# Reading a Nanobody Interface on a Bacterial Nucleotidyltransferase Domain

The target is a nucleotidyltransferase domain-containing protein from Bacillales, possibly one domain of a longer chain. The binder is a nanobody.

Target sequence: MITLLRGSVNNLKKENVLYSNLDFYLFGSLLYTNSPNDIDLIIVYNKDKISIQDILLLRKHLYCSFFNEFKITLDITLLTKQEEKSLNFIQTEKAISLL

Starting binder sequence: QVQLVETGGGSVQAGDSLTLSCAASERTFSDYNVGWYRQVPGKEREPVAALLAFGGSRNYADSVEGRFTISRDNAKNTMYLRMSSLKPEDTAVYYCAATRDFYILLKYAYWGQGTQVTVSS

Predicted structure:
């Protein structure tokens, strides 16, 4: 599962510069079980490069695409770089980078 | 069907500026996500810049950040790539691309034929 997710993110980043400005992290039950109901994904973005309207649309596209193509349900948390700095969510949740 | 036509390519010296244009046949071009790509012969085509329709976000490859600007004029159904401080490594065929599909990952459905940019030392 993790290898599939890393491969998918890497392909997105190669195809469109929008994705190369995003940081993707995996957390939650997938790290500890073989059969999670949902895949917990964090996307950290720079609000000076990607507007809130565009990142919300991107989240919807990713959710629908992964469900339609892989039957994977993504639970996507969006954080700006500043929000992550303030909350330290990645370290607290022991999230792993998908790059 | 959307037809895209690039113009504005040519030969320039390092440090010069050049603006590429991409004219679209579709009158509602403002609804399209648009992008610029470039390809050096023998290498894979690489993304250069993107401009999203909905929120207007603009994104650039690291190699061109601060030097290139993507924009559009919806009244003229035309998008642009303004390239400044050009370097010999910017030499490539430049392609414009567009898509309207909001439910598929930002995959461009329509492509221009390309315009050559050559930057000499």
């Amino acid at each position: 599962m993790i290898t599939l997710l890393r491969g998918s993110v890497n392909n997105l980043k190669k195809e469109n510069v929008l994705y190369s400005n995003l940081d993707f992290y995996l957390f939650g039950s997938l790290l500890y079980t073989n059969s999670p109901n949902d895949i917990d994904l964090i996307i950290v973005y720079n609000k000076d490069k990607i507007s809130i309207q565009d990142i919300l649309l991107l989240r919807k596209h990713l959710y629908c695409s992964f469900f339609n193509e892989f039957k994977i349900t993504l639970d996507i948390t969006l954080l700006t770089k500043q929000e992550e700095k303030s909350l330290n969510f990645i370290q607290t949740e022991k999230a792993i980078s998908l790059l | 069907q959307v037809q895209l036509v690039e113009t504005g390519g040519g030969s320039v010296q390092a440090g010069d500026s050049l603006t590429l244009s991409c004219a679209a046949s579709e009158r509602t071009f403002s609804d399209y996500n648009v992008g610029w790509y470039r390809q050096v012969p023998g290498k894979e085509r690489e993304p250069v810049a993107a401009l999203l329709a909905f929120g207007g976000s603009r994104n650039y490859a690291d190699s061109v950040e601060g030097r290139f600007t993507i924009s559009r004029d919806n009244a003229k159904n035309t998008m642009y790539l303004r390239m400044s401080s050009l370097k010999p490594e910017d030499t490539a065929v430049y392609y414009c691309a567009a898509t309207r599909d909001f439910y598929i990952l930002l995959k461009y459905a329509y492509w221009g034929q390309g315009t050559q940019v050559t930057v000499s030392s």

Both chains are numbered sequentially as shown, not by an antibody scheme. Structures and changes in binding alike come from a structure prediction model, and nothing here is measured in the lab.

The site on the target is mostly helical. Leu12, Val17, Leu18, Leu57, Leu58 and Leu62 offer greasy surface, with Tyr19 and His61 close by. Glu15 and Asp54 bring negative charge, and a loop at Lys49, Ile50 and Ser51 borders the site.

In the starting model, the binder's CDR2 loop supplies Leu52, Phe54, Gly55, Gly56, Ser57 and Asn59, and its CDR3 loop supplies Phe102, Tyr103, Leu106 and Tyr108. Framework residues Tyr37 and Pro47 add contacts near the target's Glu15 to Val17.

## 1. Arginine in place of Ser57

Arginine in place of Ser57 likely disfavors complex formation, and the predicted loss is large. The best design so far remains the starting one. The binder's Ser57 packs on the target's Ile50 and Asp54, and hydrogen-bonds to Ser51 and Asp54 through both its side chain and its backbone. With arginine, the model finds no trustworthy placement. Arginine is probably too big for so closely engaged a position.

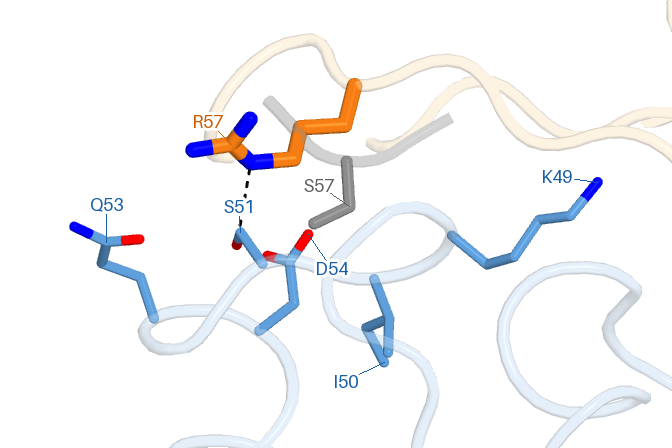
Arginine in place of the binder's Ser57, near the target's Lys49, Ile50, Ser51, Gln53 and Asp54; old side chain gray, new one orange, target residues blue. Each close-up shows one of several predicted models, with close polar atoms joined by dashes; the text counts only contacts that most of the models share.

## 2. Arginine in place of Gly55

I'd call arginine in place of Gly55 a loser for binding the target, by a wide predicted margin, so the starting design stays in hand. The binder's Gly55 has no side chain and gives a backbone hydrogen bond to the target's Asp54. The variant's pose is too uncertain to read. Arginine's opposite charge to Asp54 evidently does not rescue it; the added bulk is the likelier problem.

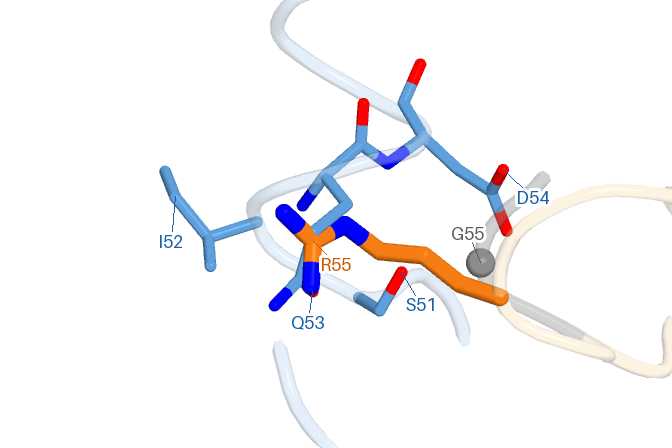
Arginine in place of the binder's Gly55, laid onto the earlier design's pose, with the target's Ser51, Ile52, Gln53 and Asp54.

## 3. Asparagine in place of Leu106

Owing to asparagine in place of Leu106, the complex is expected to stay about as it was, and the swap is not carried forward. The binder's Leu106 packs on the target's Asn16; asparagine packs on Leu12 instead. One modest contact replaces another, which may be why little changes.

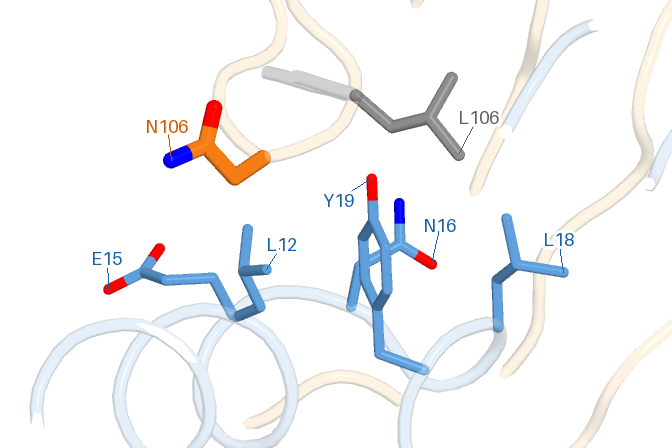
Asparagine in place of the binder's Leu106, with the target's Leu12, Glu15, Asn16, Leu18 and Tyr19.

## 4. Glycine in place of Phe102, phenylalanine in place of Tyr103

Glycine in place of Phe102 with phenylalanine in place of Tyr103 likely leaves complex formation unaffected, by prediction, and the starting design is kept. The binder's Phe102 packs on the target's Leu57 and His61, and both residues give backbone hydrogen bonds to His61. After the swaps, each only grazes His61. The neighboring Leu105 of the binder now packs on His61 and gains a backbone hydrogen bond to Tyr19, which may make up the loss.

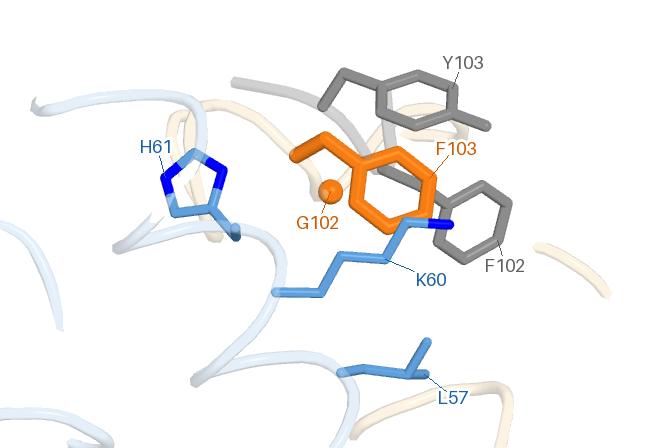
Glycine in place of the binder's Phe102 and phenylalanine in place of its Tyr103, with the target's Leu57, Lys60 and His61.

## 5. Serine in place of Phe102

I'd call serine in place of Phe102 neutral for binding the target, as far as the model can tell; the starting design carries on. Serine gives up the ring's packing on the target's Leu57 and His61 but keeps the backbone hydrogen bond to His61. Elsewhere, the binder's Tyr37 now packs on the target's Glu15. The aromatic ring at 102 seems dispensable here.

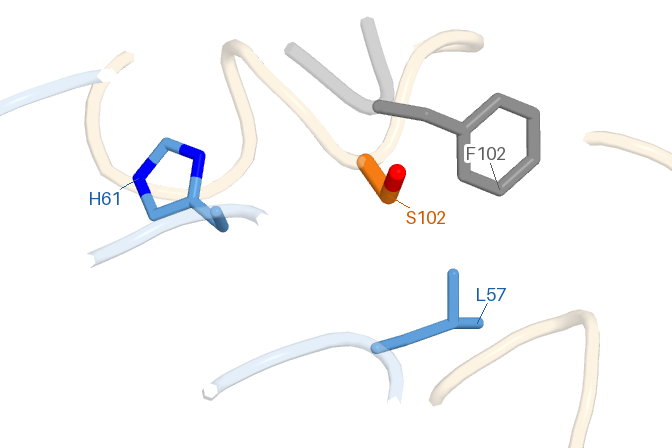
Serine in place of the binder's Phe102, with the target's Leu57 and His61.

## 6. Glutamate in place of Ser57

Owing to glutamate in place of Ser57, the complex is predicted to weaken greatly, and the starting design is retained. The serine's contacts with the target's Ile50, Ser51 and Asp54 cannot be traced in the variant, whose placement is unreliable. Glutamate would bring negative charge toward Asp54, yet positively charged arginine fares badly here too, so size is the likelier common fault.

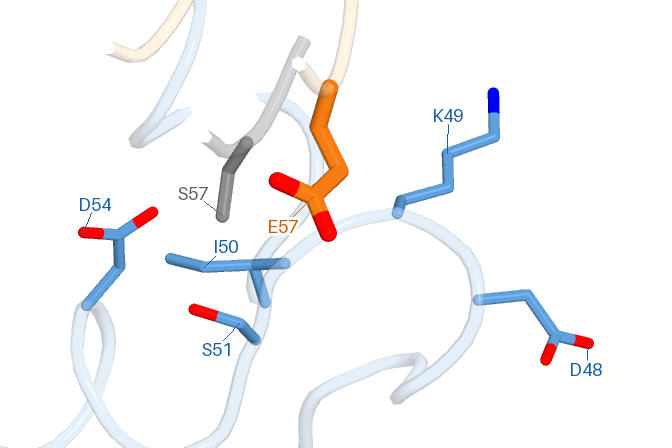
Glutamate in place of the binder's Ser57, with the target's Asp48, Lys49, Ile50, Ser51 and Asp54.

## 7. Leucine in place of Phe54, isoleucine in place of Asn59

Leucine in place of Phe54 with isoleucine in place of Asn59 likely favors complex formation, with a large predicted gain. This candidate becomes the best design so far. Leucine still packs on the target's Leu57 but loses Gln53. Asn59 packs on Val17 and Leu18 and hydrogen-bonds to Asn21 and the backbone of Lys49; isoleucine trades those bonds for packing on Val17, Leu18, Asn21 and Ile50. A greasy side chain is plausible in such company, but the swaps arrive together and neither can claim the gain.

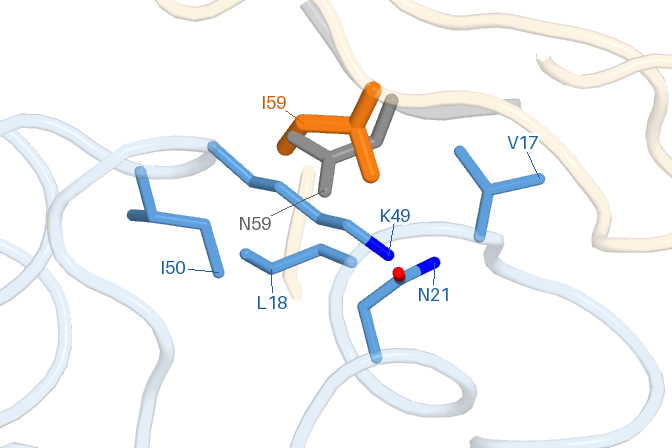
Isoleucine in place of the binder's Asn59, with the target's Val17, Leu18, Asn21, Lys49 and Ile50.

## 8. Threonine in place of Leu54, leucine in place of Ile104

I'd call threonine in place of Leu54 with leucine in place of Ile104 neutral for binding the target, in the model's estimate, and neither is kept. Threonine still packs on the target's Leu57, perhaps because it retains a methyl group. At 104, a faint touch on His61 disappears. Elsewhere in the binder, Phe102 gains a backbone hydrogen bond to the target's Asn16, and Tyr103 packs on Leu58.

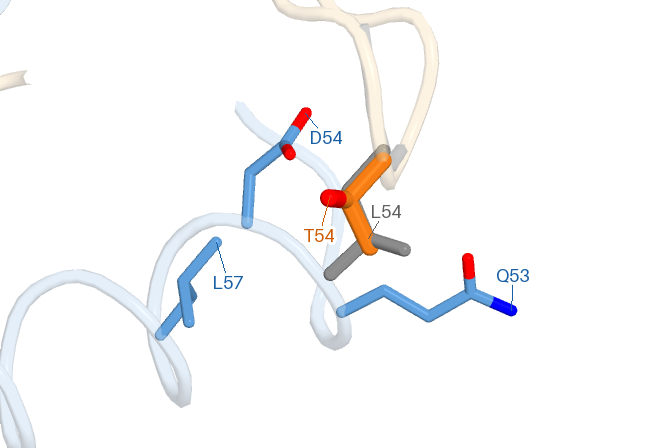
Threonine in place of the binder's Leu54, with the target's Gln53, Asp54 and Leu57.

## 9. Phenylalanine in place of Tyr103

Owing to phenylalanine in place of Tyr103, the complex is predicted to strengthen, and the swap is carried forward. In the preceding best design Tyr103 has no lasting contact with the target; phenylalanine packs on Asn16. The binder's Tyr37 also packs on Glu15 and hydrogen-bonds to Asn16, and its Leu54 regains Gln53, while Tyr60 loses a backbone hydrogen bond to Asn21. These added contacts may explain the gain. The same swap made no clear difference beside glycine at 102 in the starting design, so its setting may matter.

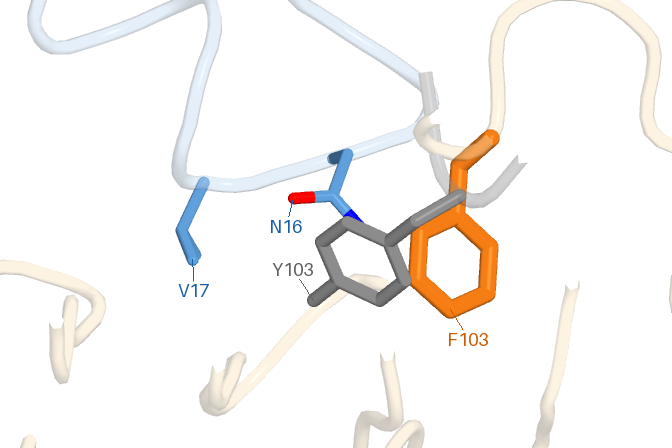
Phenylalanine in place of the binder's Tyr103, with the target's Asn16 and Val17.

## 10. Aspartate in place of Phe102, histidine in place of Phe103, proline in place of Ile104, arginine in place of Lys107

Aspartate in place of Phe102, histidine in place of Phe103, proline in place of Ile104 and arginine in place of Lys107 together likely favor complex formation, a plain predicted gain. All four are carried forward. Phe102 had packed on the target's Leu18, Leu57, Leu58 and His61, with a backbone hydrogen bond to Tyr19; Phe103 on Asn16; and Ile104 on Leu12, His61, Leu62 and Ser65. Their replacements merely brush His61.

Lys107 had no steady contact, whereas arginine forms a salt bridge with the target's Glu15. That pairing of opposite charges may help, but the four swaps cannot be separated. Around them, the binder's Ala50 gains packing on Leu18, Ser57 packs on Asp54 and Tyr60 recovers its bond to Asn21, while Tyr37 loses contacts with Glu15 and Asn16, and Leu106 loses Glu15.

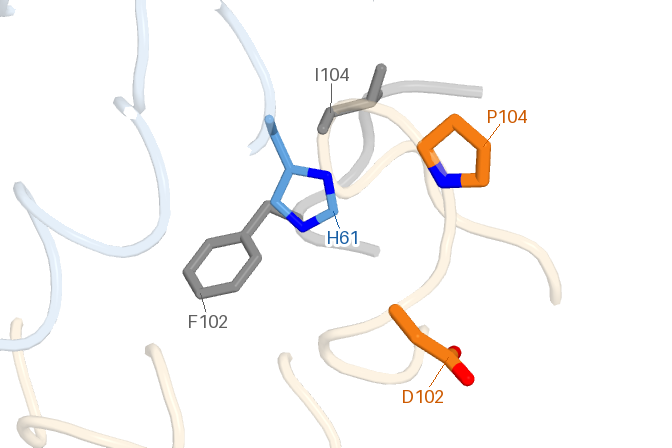
Aspartate in place of the binder's Phe102 and proline in place of its Ile104, with the old binder laid onto the new pose and the target's His61.

## 11. Isoleucine in place of Leu105, phenylalanine in place of Arg107

I'd call isoleucine in place of Leu105 with phenylalanine in place of Arg107 a loser for binding the target, with a large predicted drop; the previous design stands. Leu105 packs on the target's Leu12, His61, Leu62 and Ser65 and gives backbone hydrogen bonds to Tyr19 and His61. Isoleucine shifts to Leu18 and Leu58, with a backbone bond to Asn16. Uncharged phenylalanine cannot keep the salt bridge with Glu15, a likely cost, though the two swaps are not isolated. The binder's Pro47, Ala50 and Asp101 also lose contacts.

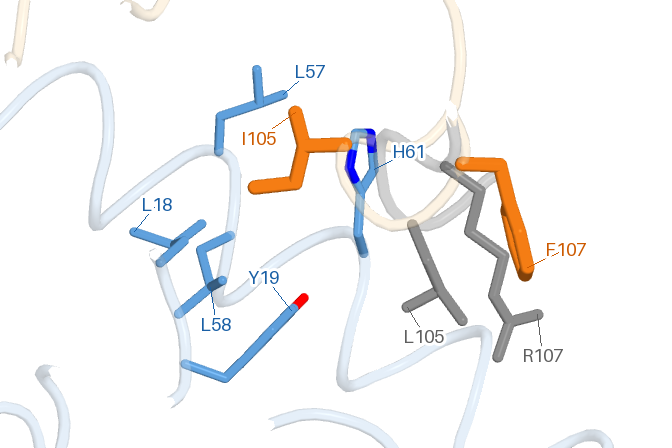
Isoleucine in place of the binder's Leu105 and phenylalanine in place of its Arg107, with the old binder laid onto the new pose and the target's Leu18, Tyr19, Leu57, Leu58 and His61.

## 12. Lysine in place of Leu52, alanine in place of Gly56

Owing to lysine in place of Leu52 and alanine in place of Gly56, the complex is expected to weaken severely, and neither swap is kept. The binder's Leu52 packs on the target's Leu18 and Asp54, and Gly56 gives Asp54 a backbone hydrogen bond. The new arrangement cannot be modelled with confidence. Lysine's charge probably sits poorly beside Leu18, but alanine's share is unknown.

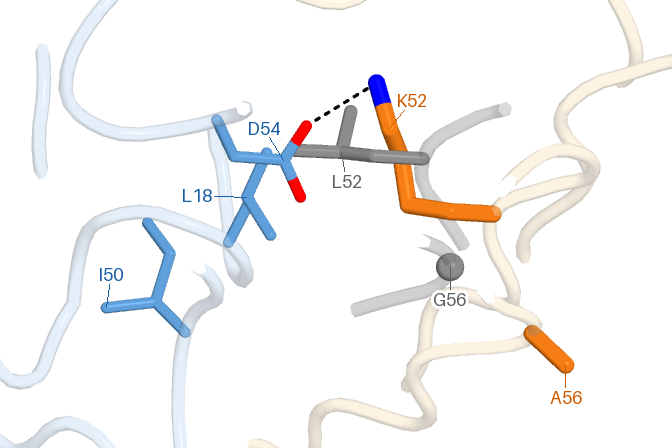
Lysine in place of the binder's Leu52 and alanine in place of its Gly56, with the target's Leu18, Ile50 and Asp54.

## 13. Histidine in place of Leu52, lysine in place of Gly55, tryptophan in place of Ser57, threonine in place of Leu106

Histidine in place of Leu52, lysine in place of Gly55, tryptophan in place of Ser57 and threonine in place of Leu106 together likely disfavor complex formation, with a large predicted loss. The best design so far is unchanged. The swaps touch the binder's contacts with the target's Asp54, Ile50 and Ser51, plus Leu106's packing on Leu18, Leu57, Leu58 and His61. No dependable pose emerges. Bulk at 55 and 57 is a likely contributor, given the single swaps there, but the blame cannot be divided.

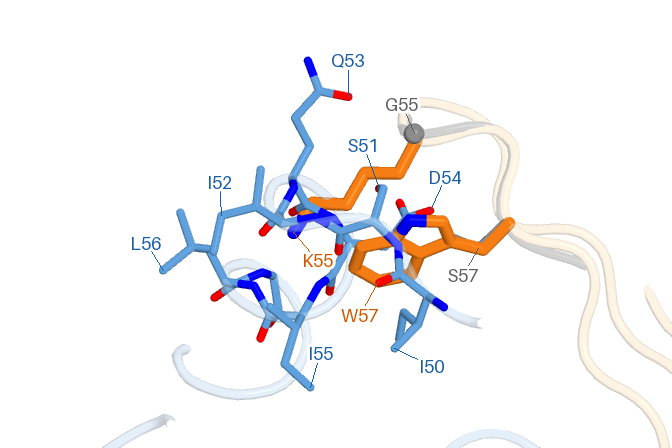
Tryptophan in place of the binder's Ser57 and lysine in place of its Gly55, laid onto the earlier design's pose, with the target's residues Ile50 to Leu57.

## 14. Threonine in place of Ser57, glutamate in place of Asp102, alanine in place of Pro104, proline in place of Arg107

I'd call threonine in place of Ser57, glutamate in place of Asp102, alanine in place of Pro104 and proline in place of Arg107 a loser for binding the target, again by a large predicted margin. None is kept. Threonine, also small and hydroxyl-bearing, preserves every contact serine makes with the target's Ile50, Ser51 and Asp54. Glutamate loses the slight touch on His61, and alanine keeps it. Proline cannot form the salt bridge with Glu15, which may account for part of the loss. The binder's Ala50 and Asp101 also lose contacts, while Leu106 moves toward Glu15, Asn16 and Tyr19.

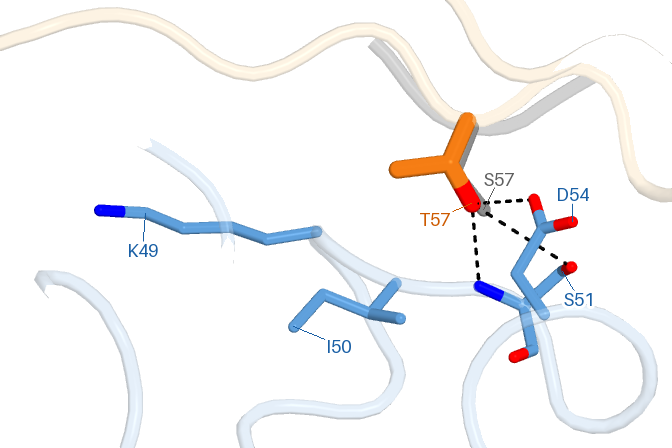
Threonine in place of the binder's Ser57, with the target's Lys49, Ile50, Ser51 and Asp54.

## 15. Asparagine in place of Asp102

Owing to asparagine in place of Asp102, the complex is predicted to stay intact much as before, and the best design so far is retained. Both side chains only skim the target's His61. With so little contact, the negative charge probably matters little.

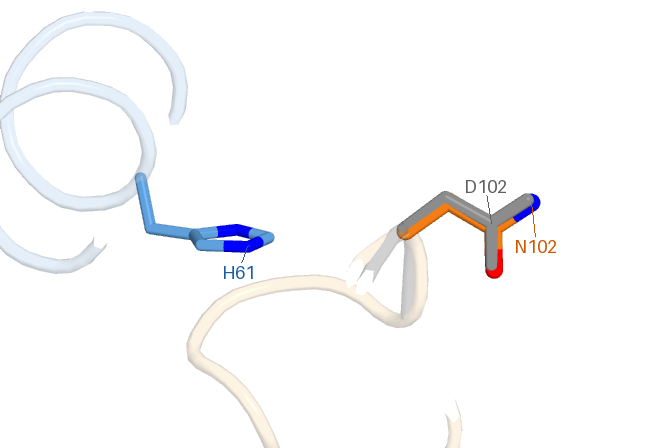
Asparagine in place of the binder's Asp102, with the target's His61.

## 16. Asparagine in place of Ile59

Asparagine in place of Ile59 likely leaves complex formation unaffected, on the model's evidence, and isoleucine stays. Asparagine keeps the packing on the target's Val17 and Leu18 and restores hydrogen bonds to Asn21 and the backbone of Lys49, while the binder's Leu106 loses Leu18. Polar bonding and greasy packing seem to balance here.

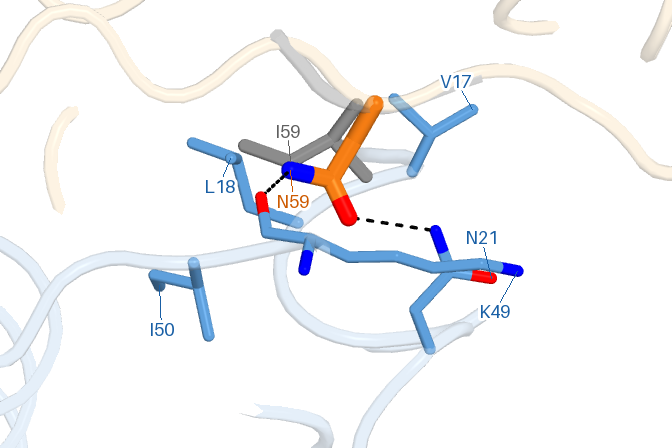
Asparagine in place of the binder's Ile59, with the target's Val17, Leu18, Asn21, Lys49 and Ile50.

## 17. Threonine in place of Ala50, methionine in place of Leu52, phenylalanine in place of Ser57, glutamate in place of His103

I'd call threonine in place of Ala50, methionine in place of Leu52, phenylalanine in place of Ser57 and glutamate in place of His103 a loser for binding the target, with a large predicted loss. The earlier design holds. Ala50 and Leu52 pack on the target's Leu18, Ser57 engages Ile50, Ser51 and Asp54, and His103 barely reaches His61. The variant's pose is not reliable enough to compare. Phenylalanine's size at 57 is a plausible cause, though not an isolated one.

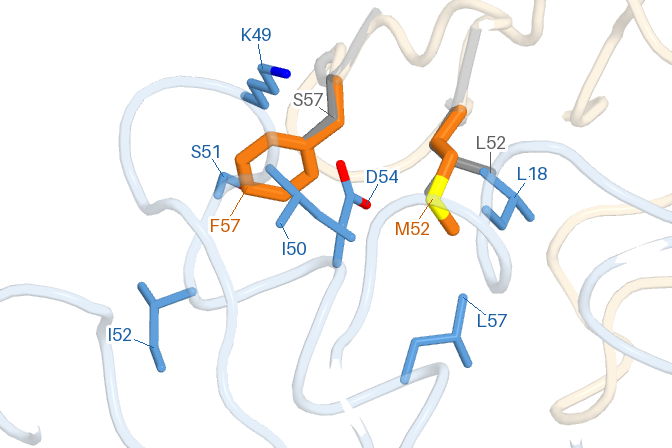
Phenylalanine in place of the binder's Ser57 and methionine in place of its Leu52, laid onto the earlier design's pose, with the target's Leu18, Lys49, Ile50, Ser51, Ile52, Asp54 and Leu57.

## 18. Asparagine in place of Asp101

Owing to asparagine in place of Asp101, the complex is expected to remain as it was, and the swap is not adopted. Both residues pack on the target's Leu57 and give His61 a backbone hydrogen bond. Neither contact appears to need the negative charge.

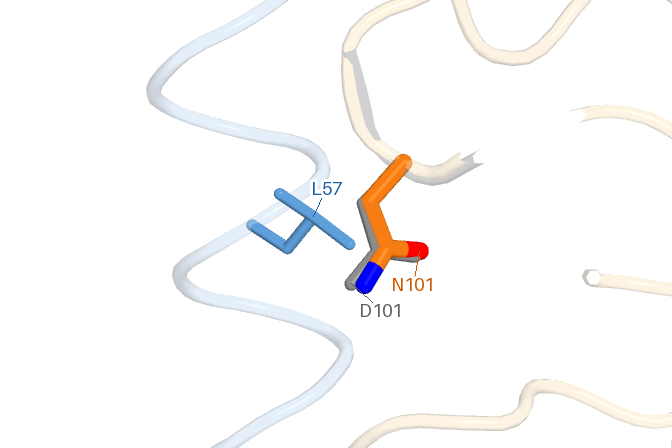
Asparagine in place of the binder's Asp101, with the target's Leu57.

## The final design

The overall best is the candidate of section 10, predicted to bind far better than the start. It carries Leu54, Ile59, Asp102, His103, Pro104 and Arg107.

Final binder sequence: QVQLVETGGGSVQAGDSLTLSCAASERTFSDYNVGWYRQVPGKEREPVAALLALGGSRIYADSVEGRFTISRDNAKNTMYLRMSSLKPEDTAVYYCAATRDDHPLLRYAYWGQGTQVTVSS

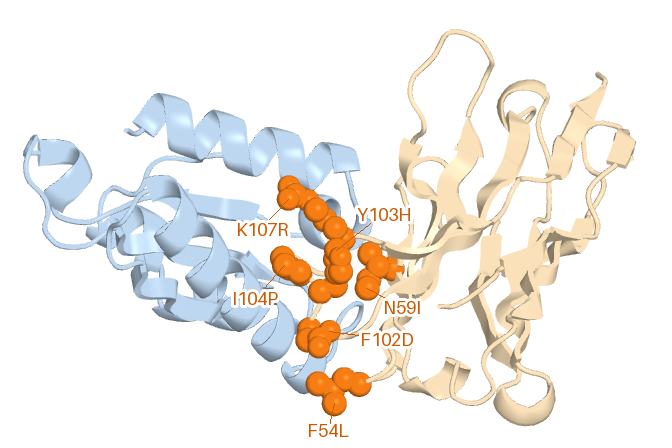
The whole final complex, target pale blue and binder pale orange, with the side chains that differ from the start as orange spheres.

## What this target wants from a binder

The predictions favor a compact CDR2 against the target's Asp54 and the Ile50–Ser51 loop. Position 57 wants a small hydroxyl-bearing residue: serine serves well, and threonine keeps its contacts, though it was tried only in a losing group. Arginine and glutamate each fail there alone. Glycine suits 55, where arginine alone is costly; glycine at 56 and leucine at 52 look worth keeping, but their replacements were tested only in groups.

Position 54 accepts leucine or threonine, and 59 accepts isoleucine or asparagine, so the large gain that came with the first pair of changes there has no clear single source.

In CDR3, the final model has Leu105 and Leu106 covering the greasy surface around the target's Leu18, Leu57, Leu62 and His61. Arginine at 107 can pair with Glu15; both groups of swaps that removed it lost heavily, though other changes came along. Positions 101 and 102 are forgiving and need no negative charge. What to avoid, above all, is bulk at 55 and 57.